# Reshaping a minibinder against an ArsC family reductase

The target, an ArsC family reductase from Sphingomonadales: MAAGVRKPAATQPAKGPVQSLPQPIATRGRAKRKIGRSVAETVLYGIPNCDTVKKARKWLDAQGVDYRFHDYKKVGADPAKLATWLDAAGVDTVLNRRGTTFRKLSDADKADIDAAKAARLLEDNPSMIKRPIVEHEGGLLVGFKEDEWSAHFS

The starting design, a helical minibinder of 91 residues: SEAERRRRLLREAEEIARANIRALYADPREVIAARLKSEGAKRDFLARFLRYMQRYLIALLEEEYPEIWQAFSDEELKAVIKRVFEEVVSQ

Predicted structure:
Amino acid sequence: MAAGVRKPAATQPAKGPVQSLPQPIATRGRAKRKIGRSVAETVLYGIPNCDTVKKARKWLDAQGVDYRFHDYKKVGADPAKLATWLDAAGVDTVLNRRGTTFRKLSDADKADIDAAKAARLLEDNPSMIKRPIVEHEGGLLVGFKEDEWSAHFS
Amino acid sequence: SEAERRRRLLREAEEIARANIRALYADPREVIAARLKSEGAKRDFLARFLRYMQRYLIALLEEEYPEIWQAFSDEELKAVIKRVFEEVVSQ
């Protein structure tokens, strides 16, 4: 009898609809069922239990926007996405310096934060990514501000 | 047999990994081309992206492909994903 490591049987019910990871390409034949909508072009990133993220989701629902939610608490943020966000919006826009996680960083970690260093810090500490972030039709918004989002989604 | 089942599940894991890495590697390729100037920076970025792909794909397998997730340890899945990642990025 092999003493290999075994994972427990999956006993959880089917997941709720809004906490999913990005759609895997292995299921690509399904994408064209969304004719006439931009669901595949709208992704909201954040942490599910954050009040500002909840406000943004309620706003998107009220606008009739179909979106996917990416929970970066669970797997972290994609390093390529972080690099893109930092380039497009800047370190000061993407990095949350006000929270306890940032304040607990060493003095060396807090010093001289350029985009490359910010990317590493945010990969290691996803809670320091300002939330929510939305990607919609090639645009990027960081933080929920209703006037800014209304102009962008119009 | 169990050996045949494991071989089938391994092939499925490789195909899922390959499809997702190819789809997601377009963004890293652009970052590397546009923003990373040294070979050390490129290598470091790819290592970080590989670790992200490992976390992402193991979570995907757990949620969407539980038969595969149960058949292999996390270390086995990380090794499969690394092998496929290296194949994709070398092209």

The site centered on a target loop, Gly76 to Asp78, and the helix beginning at Pro79 and Ala80. Around this patch of mostly small side chains lay charged target residues, including Lys74, Lys81, Asp87, Arg120 and Glu123. The binder covered the center with Phe45, Phe49 and Tyr52 from helix 2, while helix 1 met the target from Ala80 to Asp87.

All structures and outcomes here came from computer prediction, and none from experiment. Each design was compared with the reference, the best design up to that point.

## The central patch and its approaches

Design 1 combined I16L, Y52E and R55E. Binding-wise, this variant was predicted to be severely impaired. In the reference, binder Tyr52 had lain across target Ala77, Asp78 and Pro79, and binder Arg55 had hydrogen-bonded to the backbone of target Val75. Ile16, in binder helix 1, had no lasting contact. The variant could not be placed reliably. Glutamate lacks the broad ring of tyrosine and may have been repelled by target Asp78, although no swap was tested alone. The starting design remained the reference.

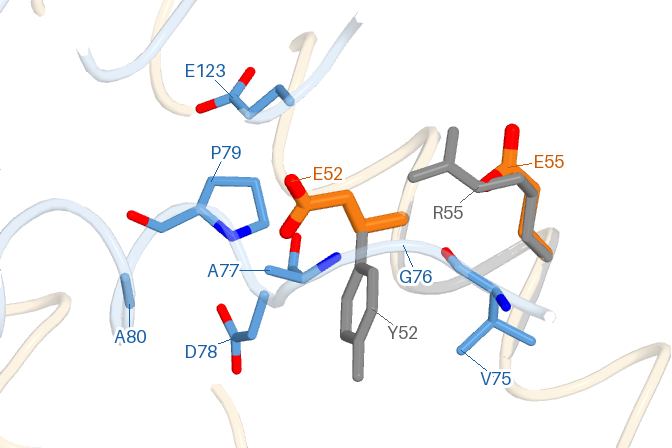
Y52E and R55E, with the variant laid onto the earlier pose, showing old side chains in gray, new ones in orange, and target Val75 to Ala80 and Glu123 in blue. Each close-up shows one of several predicted models, with close polar atoms joined by dashes; the text goes by what most predictions agree on, which may be fewer bonds.

Design 2 introduced P28K and F72Y. Following these swaps, the binder was expected to hold the target less tightly. Pro28, in binder helix 1, had rested on target Ala80, and the backbone of binder loop residue Phe72 had hydrogen-bonded to target Lys7. No dependable pose emerged. A lysine at position 28 might have been unwelcome near target Lys81, but neither swap was isolated, and both were dropped.

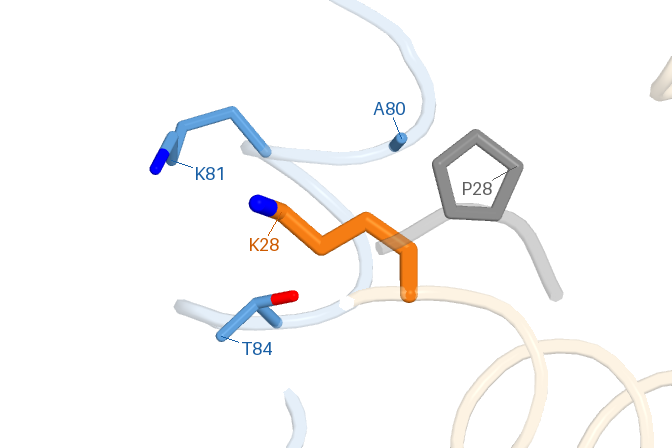
P28K beside target Ala80, Lys81 and Thr84.

Design 3 carried L24Q and F72V. With these swaps made, recognition of the target was predicted to improve. In binder helix 1, Leu24 had no stable contact, whereas Gln24 grazed target Arg28 and Asp78, polar neighbors that could suit an amide. The binder shifted, giving up the backbone hydrogen bonds from its residues 69 and 72 to target Lys7. Its Arg48, Tyr52 and Arg55 gained packing against target Arg120, His70 and Val75, respectively, so the benefit may have come from a better seating of helix 2. Design 3 became the reference.

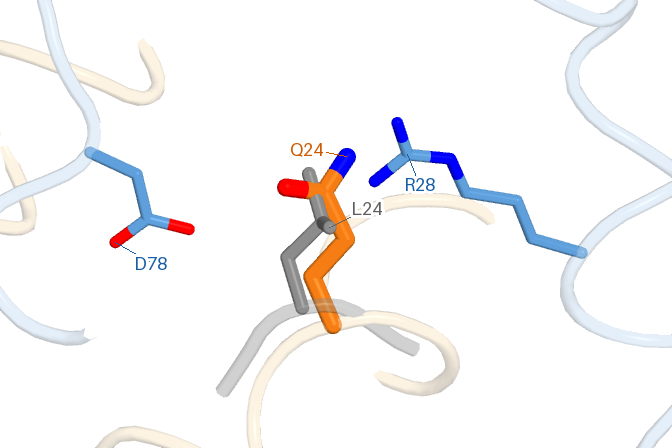
L24Q beside target Arg28 and Asp78.

## Along the target helix and the adjoining loop

Design 4 paired D27Y with L60F. In binding terms, it was computed to be greatly impaired. Asp27, in binder helix 1, had sat near the like charge of target Asp78, whereas Tyr27 lay against target Ala80 and Lys81 and hydrogen-bonded to Thr84. In binder helix 2, Leu60 had leaned on target Ile25, but Phe60 only brushed Gln23. The binder moved, regaining backbone bonds to target Lys7 as its Val31 left target Ala83. That rearrangement may have outweighed any local gain, and design 3 stayed the reference.

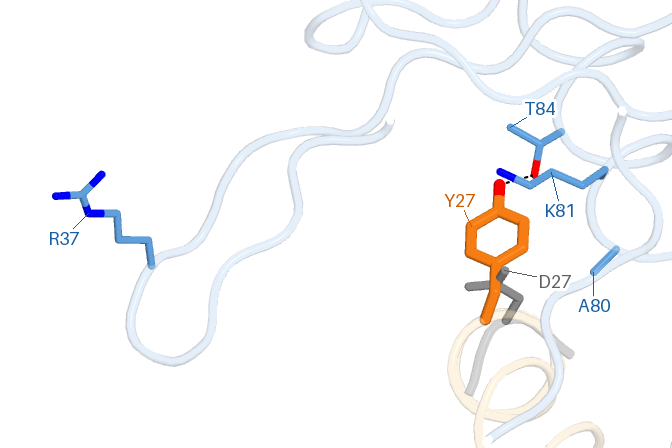
D27Y among target Arg37, Ala80, Lys81 and Thr84.

Design 5 made the swaps R35G and R55L. After these changes, the binder was predicted to bind far less tightly. Arg35, in binder helix 1, had formed a salt bridge with target Asp87, and binder Arg55 had rested against target Val75. The variant's position was uncertain. Glycine cannot make that bridge and tends to destabilize helices, while leucine lacks the reach and hydrogen-bond donors of arginine. Either could have contributed, and neither was kept.

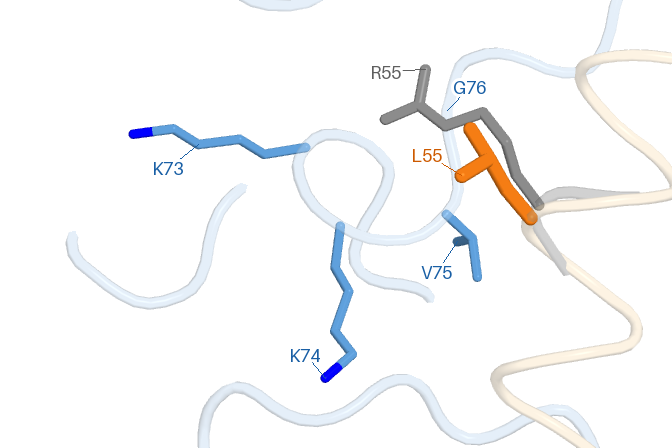
R55L beside target Lys73 to Gly76.

Design 6 combined Q24M and F49H. With both in place, recognition was expected to deteriorate. Binder Met24 skimmed target Ile25 in place of Arg28 and Asp78. Binder Phe49 had packed against target Asp78, and His49 hydrogen-bonded to it instead. As the pose changed, binder Tyr52 and Arg55 lost their packing on target His70 and Val75, respectively. The new polar bond apparently did not repay the losses, and the reference stood.

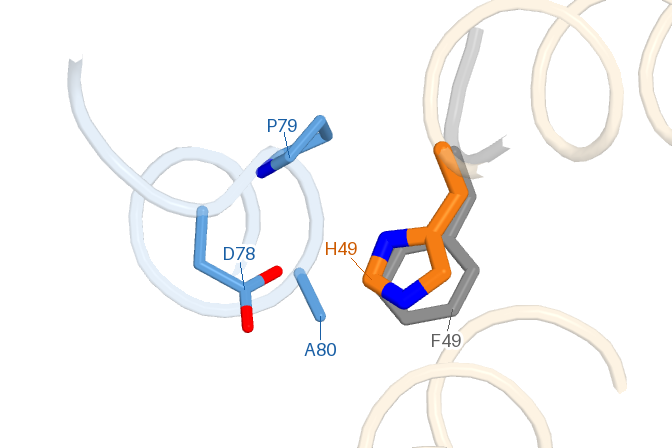
F49H beside target Asp78, Pro79 and Ala80.

## Charged residues across the site

Design 7 carried D44S and R48K, both in helix 2. Its predicted binding was severely impaired. Binder Asp44 had formed a salt bridge with target Arg120, while binder Arg48 had lain along that same arginine and paired with target Glu123. No trustworthy pose was found. Serine removed the negative charge, and lysine kept the positive one without arginine's flat guanidinium group, so together they probably dismantled an interlocking set of charges. Both were discarded.

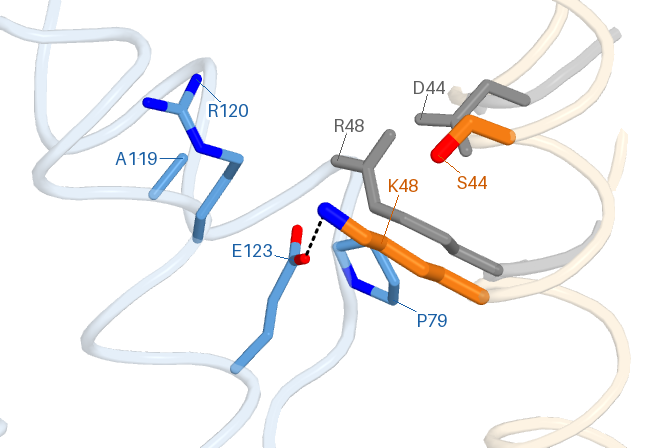
D44S and R48K near target Pro79, Ala119, Arg120 and Glu123.

Design 8 introduced D27R and Y56E. Following these swaps, the modelled binder held the target much less tightly. Unlike Asp27, binder Arg27 packed along target Ala80, Lys81 and Thr84, hydrogen-bonded to Thr84 and formed a salt bridge with Glu135, though it also approached the positive charge of Lys81. In binder helix 2, Tyr56 had covered target Val75, whereas Glu56 scarcely reached Val75 or His70. Binder Tyr52 lost its packing on both, gaining a hydrogen bond to target His70. Lost aromatic packing and charge repulsion were plausible costs, and the design was set aside.

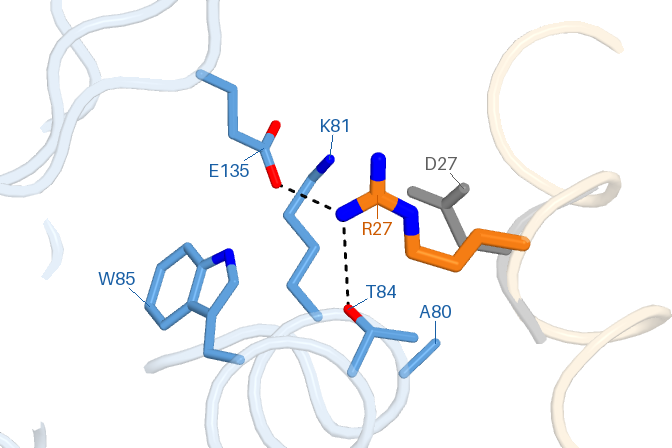
D27R near target Ala80, Lys81, Thr84, Trp85 and Glu135, with the old binder laid onto the new pose.

Design 9 paired F49D with L77E. Once these were made, recognition was predicted to deteriorate sharply. The binder had no reliable placement. Its Phe49 had rested on target Asp78, so an aspartate there would have replaced a ring with a repelling charge. Leu77, in binder helix 4, had no steady contact, though a glutamate might have disturbed the binder's own fold. Design 3 remained the reference.

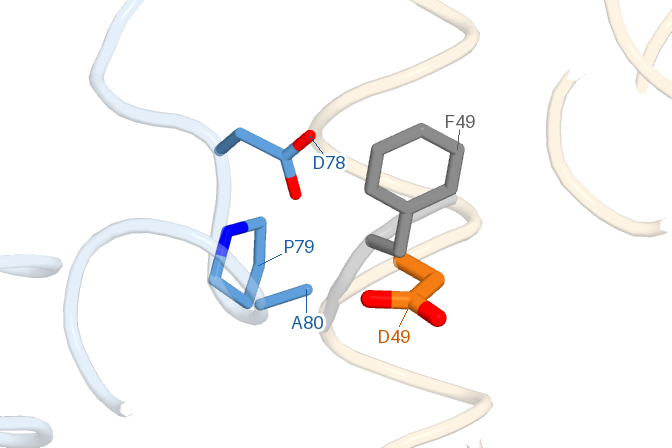
F49D beside target Asp78, Pro79 and Ala80.

## Around target Pro79 and Ala80

Design 10 combined D27Y with F45M. Binding-wise, this variant was predicted to be improved. Binder Tyr27 again removed a negative charge from beside target Asp78, lay against Ala80 and Lys81, and hydrogen-bonded to Thr84. Binder Met45 covered target Pro79 and Ala80 as Phe45 had, with a more flexible nonpolar chain. In the adjusted pose, binder Arg48 gained packing on target Pro79, while binder Val31, Tyr52 and Arg55 lost theirs on target Ala83, His70 and Val75, respectively. Tyr27 had made the same contacts in design 4, so the result evidently depended on the accompanying swap. Design 10 became the reference.

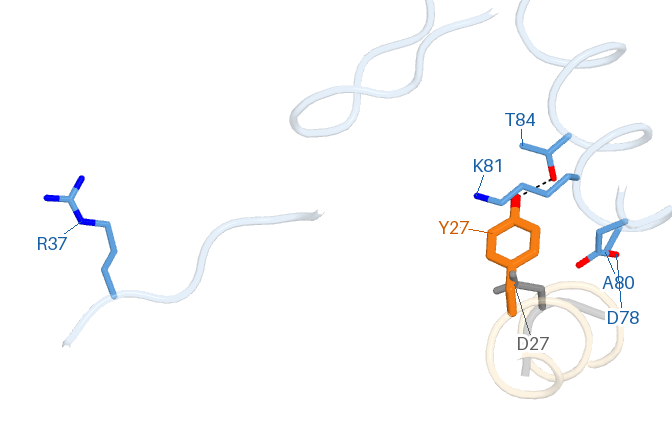
D27Y among target Arg37, Asp78, Ala80, Lys81 and Thr84.

Design 11 carried R48V and Y52E. After these swaps, the binder was expected to bind far more weakly. Its Tyr52 had spanned target Val75 to Pro79, and its Arg48 had touched target Pro79 and Arg120 while pairing with Glu123. The variant yielded no convincing pose. Valine is short and uncharged, and glutamate would have brought an acid toward target Asp78, so both swaps were plausible causes. Neither was retained.

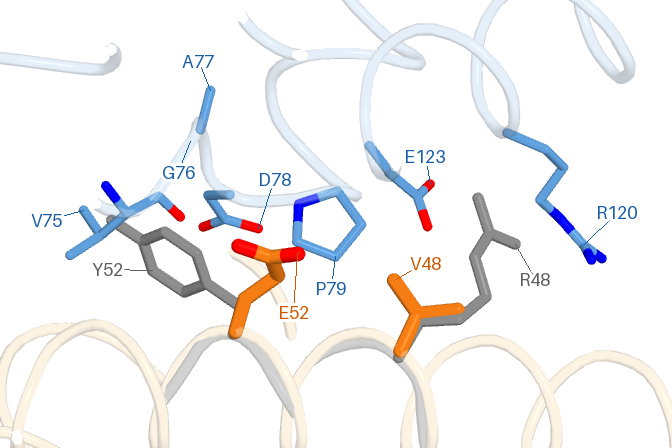
R48V and Y52E near target Val75 to Pro79, Arg120 and Glu123, with the variant laid onto the earlier pose.

Design 12 brought together F49H, M53V and L60F. With these made, computed recognition deteriorated greatly. At binder position 49, packing on target Asp78 and Pro79 gave way to a hydrogen bond with Asp78. Position 53, also in helix 2, had no persistent contact before or after, while binder Phe60 newly reached target Leu21. Binder Tyr52 lost target Val75 and gained His70, and the backbone of binder Trp69 bonded to target Lys7. Poorer coverage of the central patch may have mattered, but the contacts did not explain the size of the loss. Design 10 stayed the reference.

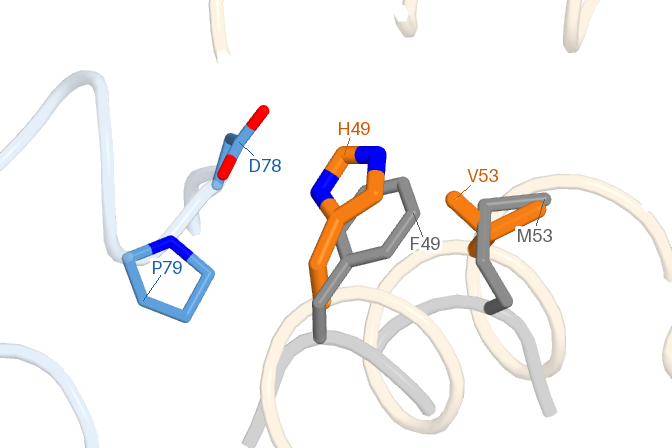
F49H and M53V with target Asp78 and Pro79.

## The far end of helix 2 and the periphery

Design 13 combined Y52L, E63L and Q70G. In binding terms, it was predicted to be heavily impaired. No pose could be assigned with confidence. Leucine probably could not match the spread of binder Tyr52 over the target loop, and at position 63 it could not keep the salt bridge to target Lys74. Gln70, in binder helix 3, had only skirted target Arg6 to Ala9, although glycine might have loosened that helix. The causes could not be separated, and all three swaps were dropped.

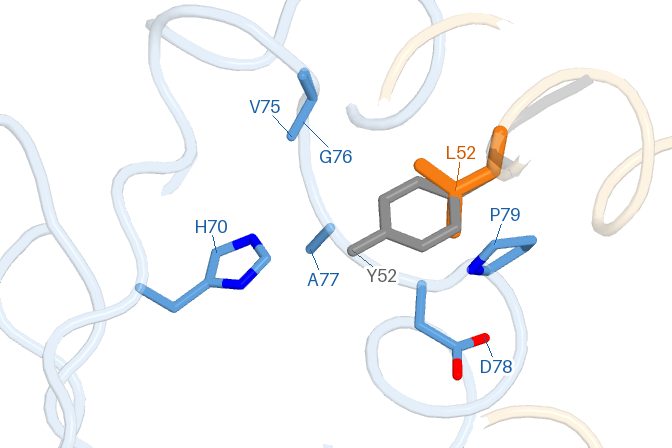
Y52L near target His70 and Val75 to Pro79, with the variant laid onto the earlier pose.

Design 14 introduced A17F and E30A in helix 1, along with L60F. Following these swaps, the binder was predicted to bind the target more tightly. The pose shifted, but none of these positions touched the target consistently before or after, so the contacts left the gain unexplained. An effect on the binder's own packing or helix stability was possible. L60F had also appeared in two much poorer designs and could not be credited alone. Design 14 became the reference.

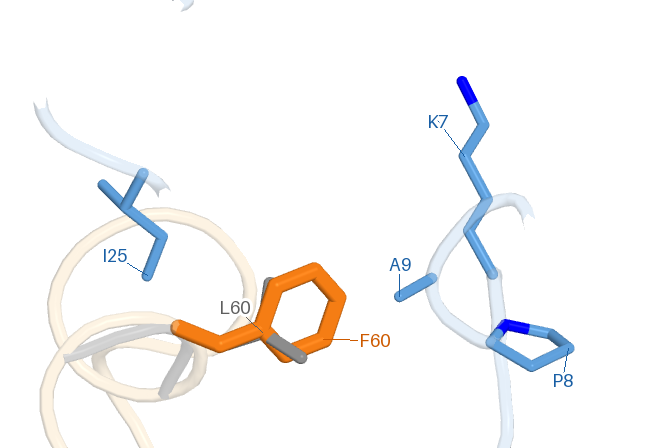
L60F with target Lys7, Pro8, Ala9 and Ile25, the old binder laid onto the new pose.

## Opposite target Asp78

Design 15 carried R29E, F49H and Q54E. With these in place, recognition was expected to continue essentially unaltered. Binder positions 29 and 54, in helices 1 and 2, had no stable contact in either form, and His49 again traded packing on target Asp78 and Pro79 for a hydrogen bond to Asp78. Binder Val31 regained target Ala83, but binder Tyr27 lost its contacts with target Ala80 and Thr84, and binder Tyr52 left target Val75. Histidine was thus tolerated here, perhaps offset by the other swaps. The reference did not change.

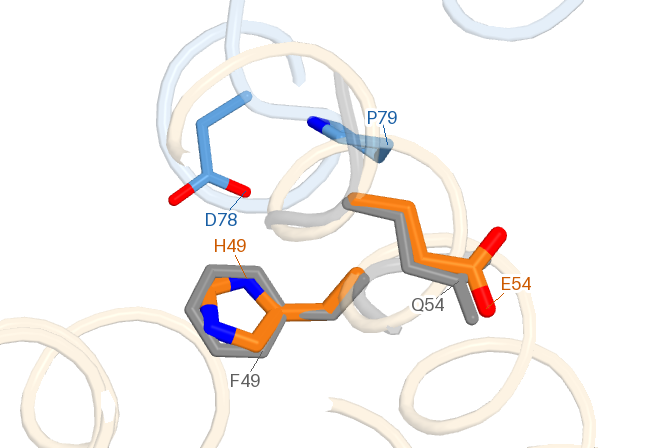
F49H and Q54E with target Asp78 and Pro79, the old binder laid onto the new pose.

Design 16 combined P28A, F49H and V84I. Binding-wise, it was modelled as impaired. Binder Ala28 grazed target Ala80, where Pro28 had also brushed Asp78, and position 84 in binder helix 4 remained without lasting contact. Binder His49 made the same exchange of packing for a hydrogen bond to target Asp78, and binder Tyr52 again lost target Val75. Since design 15 had absorbed those same changes, they did not fully explain the decline. These swaps were not kept.

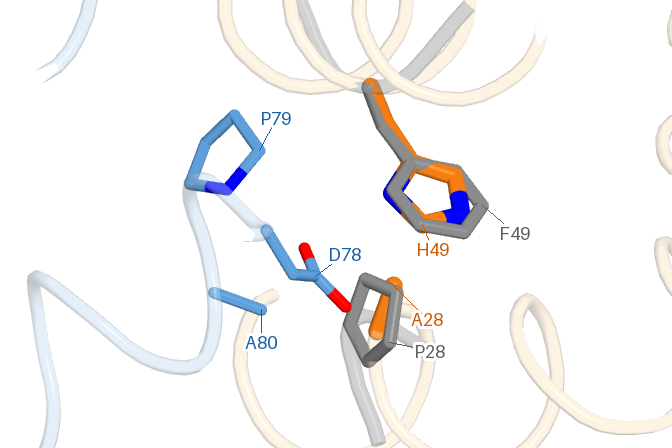
P28A and F49H near target Asp78, Pro79 and Ala80, with the old binder laid onto the new pose.

## The whole interface

Design 14 was the best overall, carrying A17F, L24Q, D27Y, E30A, F45M, L60F and F72V. Its interface was modelled with confidence, and its predicted binding was far better than that of the starting design.

The final sequence: SEAERRRRLLREAEEIFRANIRAQYAYPRAVIAARLKSEGAKRDMLARFLRYMQRYLIAFLEEEYPEIWQAVSDEELKAVIKRVFEEVVSQ

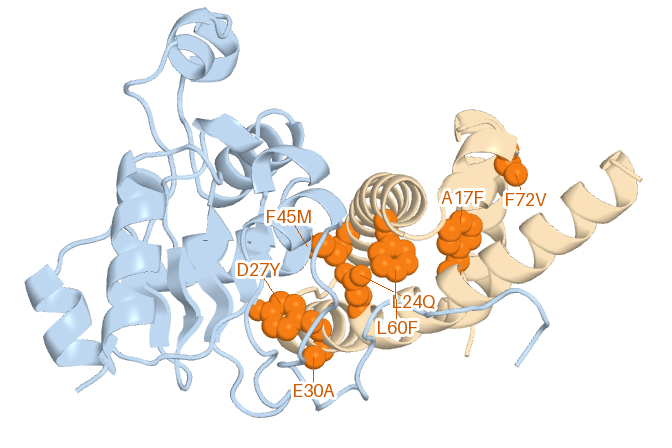
The final complex, with the target in pale blue, the binder in pale orange, and side chains that differ from the start as orange spheres.

The predictions favored broad side chains from binder helix 2 over the central patch: Tyr52 across target Val75 to Pro79, Phe49 on target Asp78 and Pro79, and a nonpolar residue such as Met45 on target Pro79 and Ala80. In helix 1 they favored Tyr27 against target Ala80, Lys81 and Thr84, at least in company with Met45.

Around that center, the preferred design kept complementary charges, with binder Arg35, Asp44 and Arg48 facing target Asp87, Arg120 and Glu123, respectively. Binder Arg55 bonded to the backbone of target Val75, and binder Val31, Tyr56 and Ala59 added packing on target Ala80, Pro24 and Lys74.

The predictions disfavored designs that put acids at binder positions 49, 52, 55 or 56, or that replaced the salt-bridging residues at 35, 44 and 48. Designs with Arg27 or Lys28 near target Lys81 also fared poorly, and those with His49 at best matched their reference. Because every swap was made alongside others, these preferences applied most securely to the combinations tried.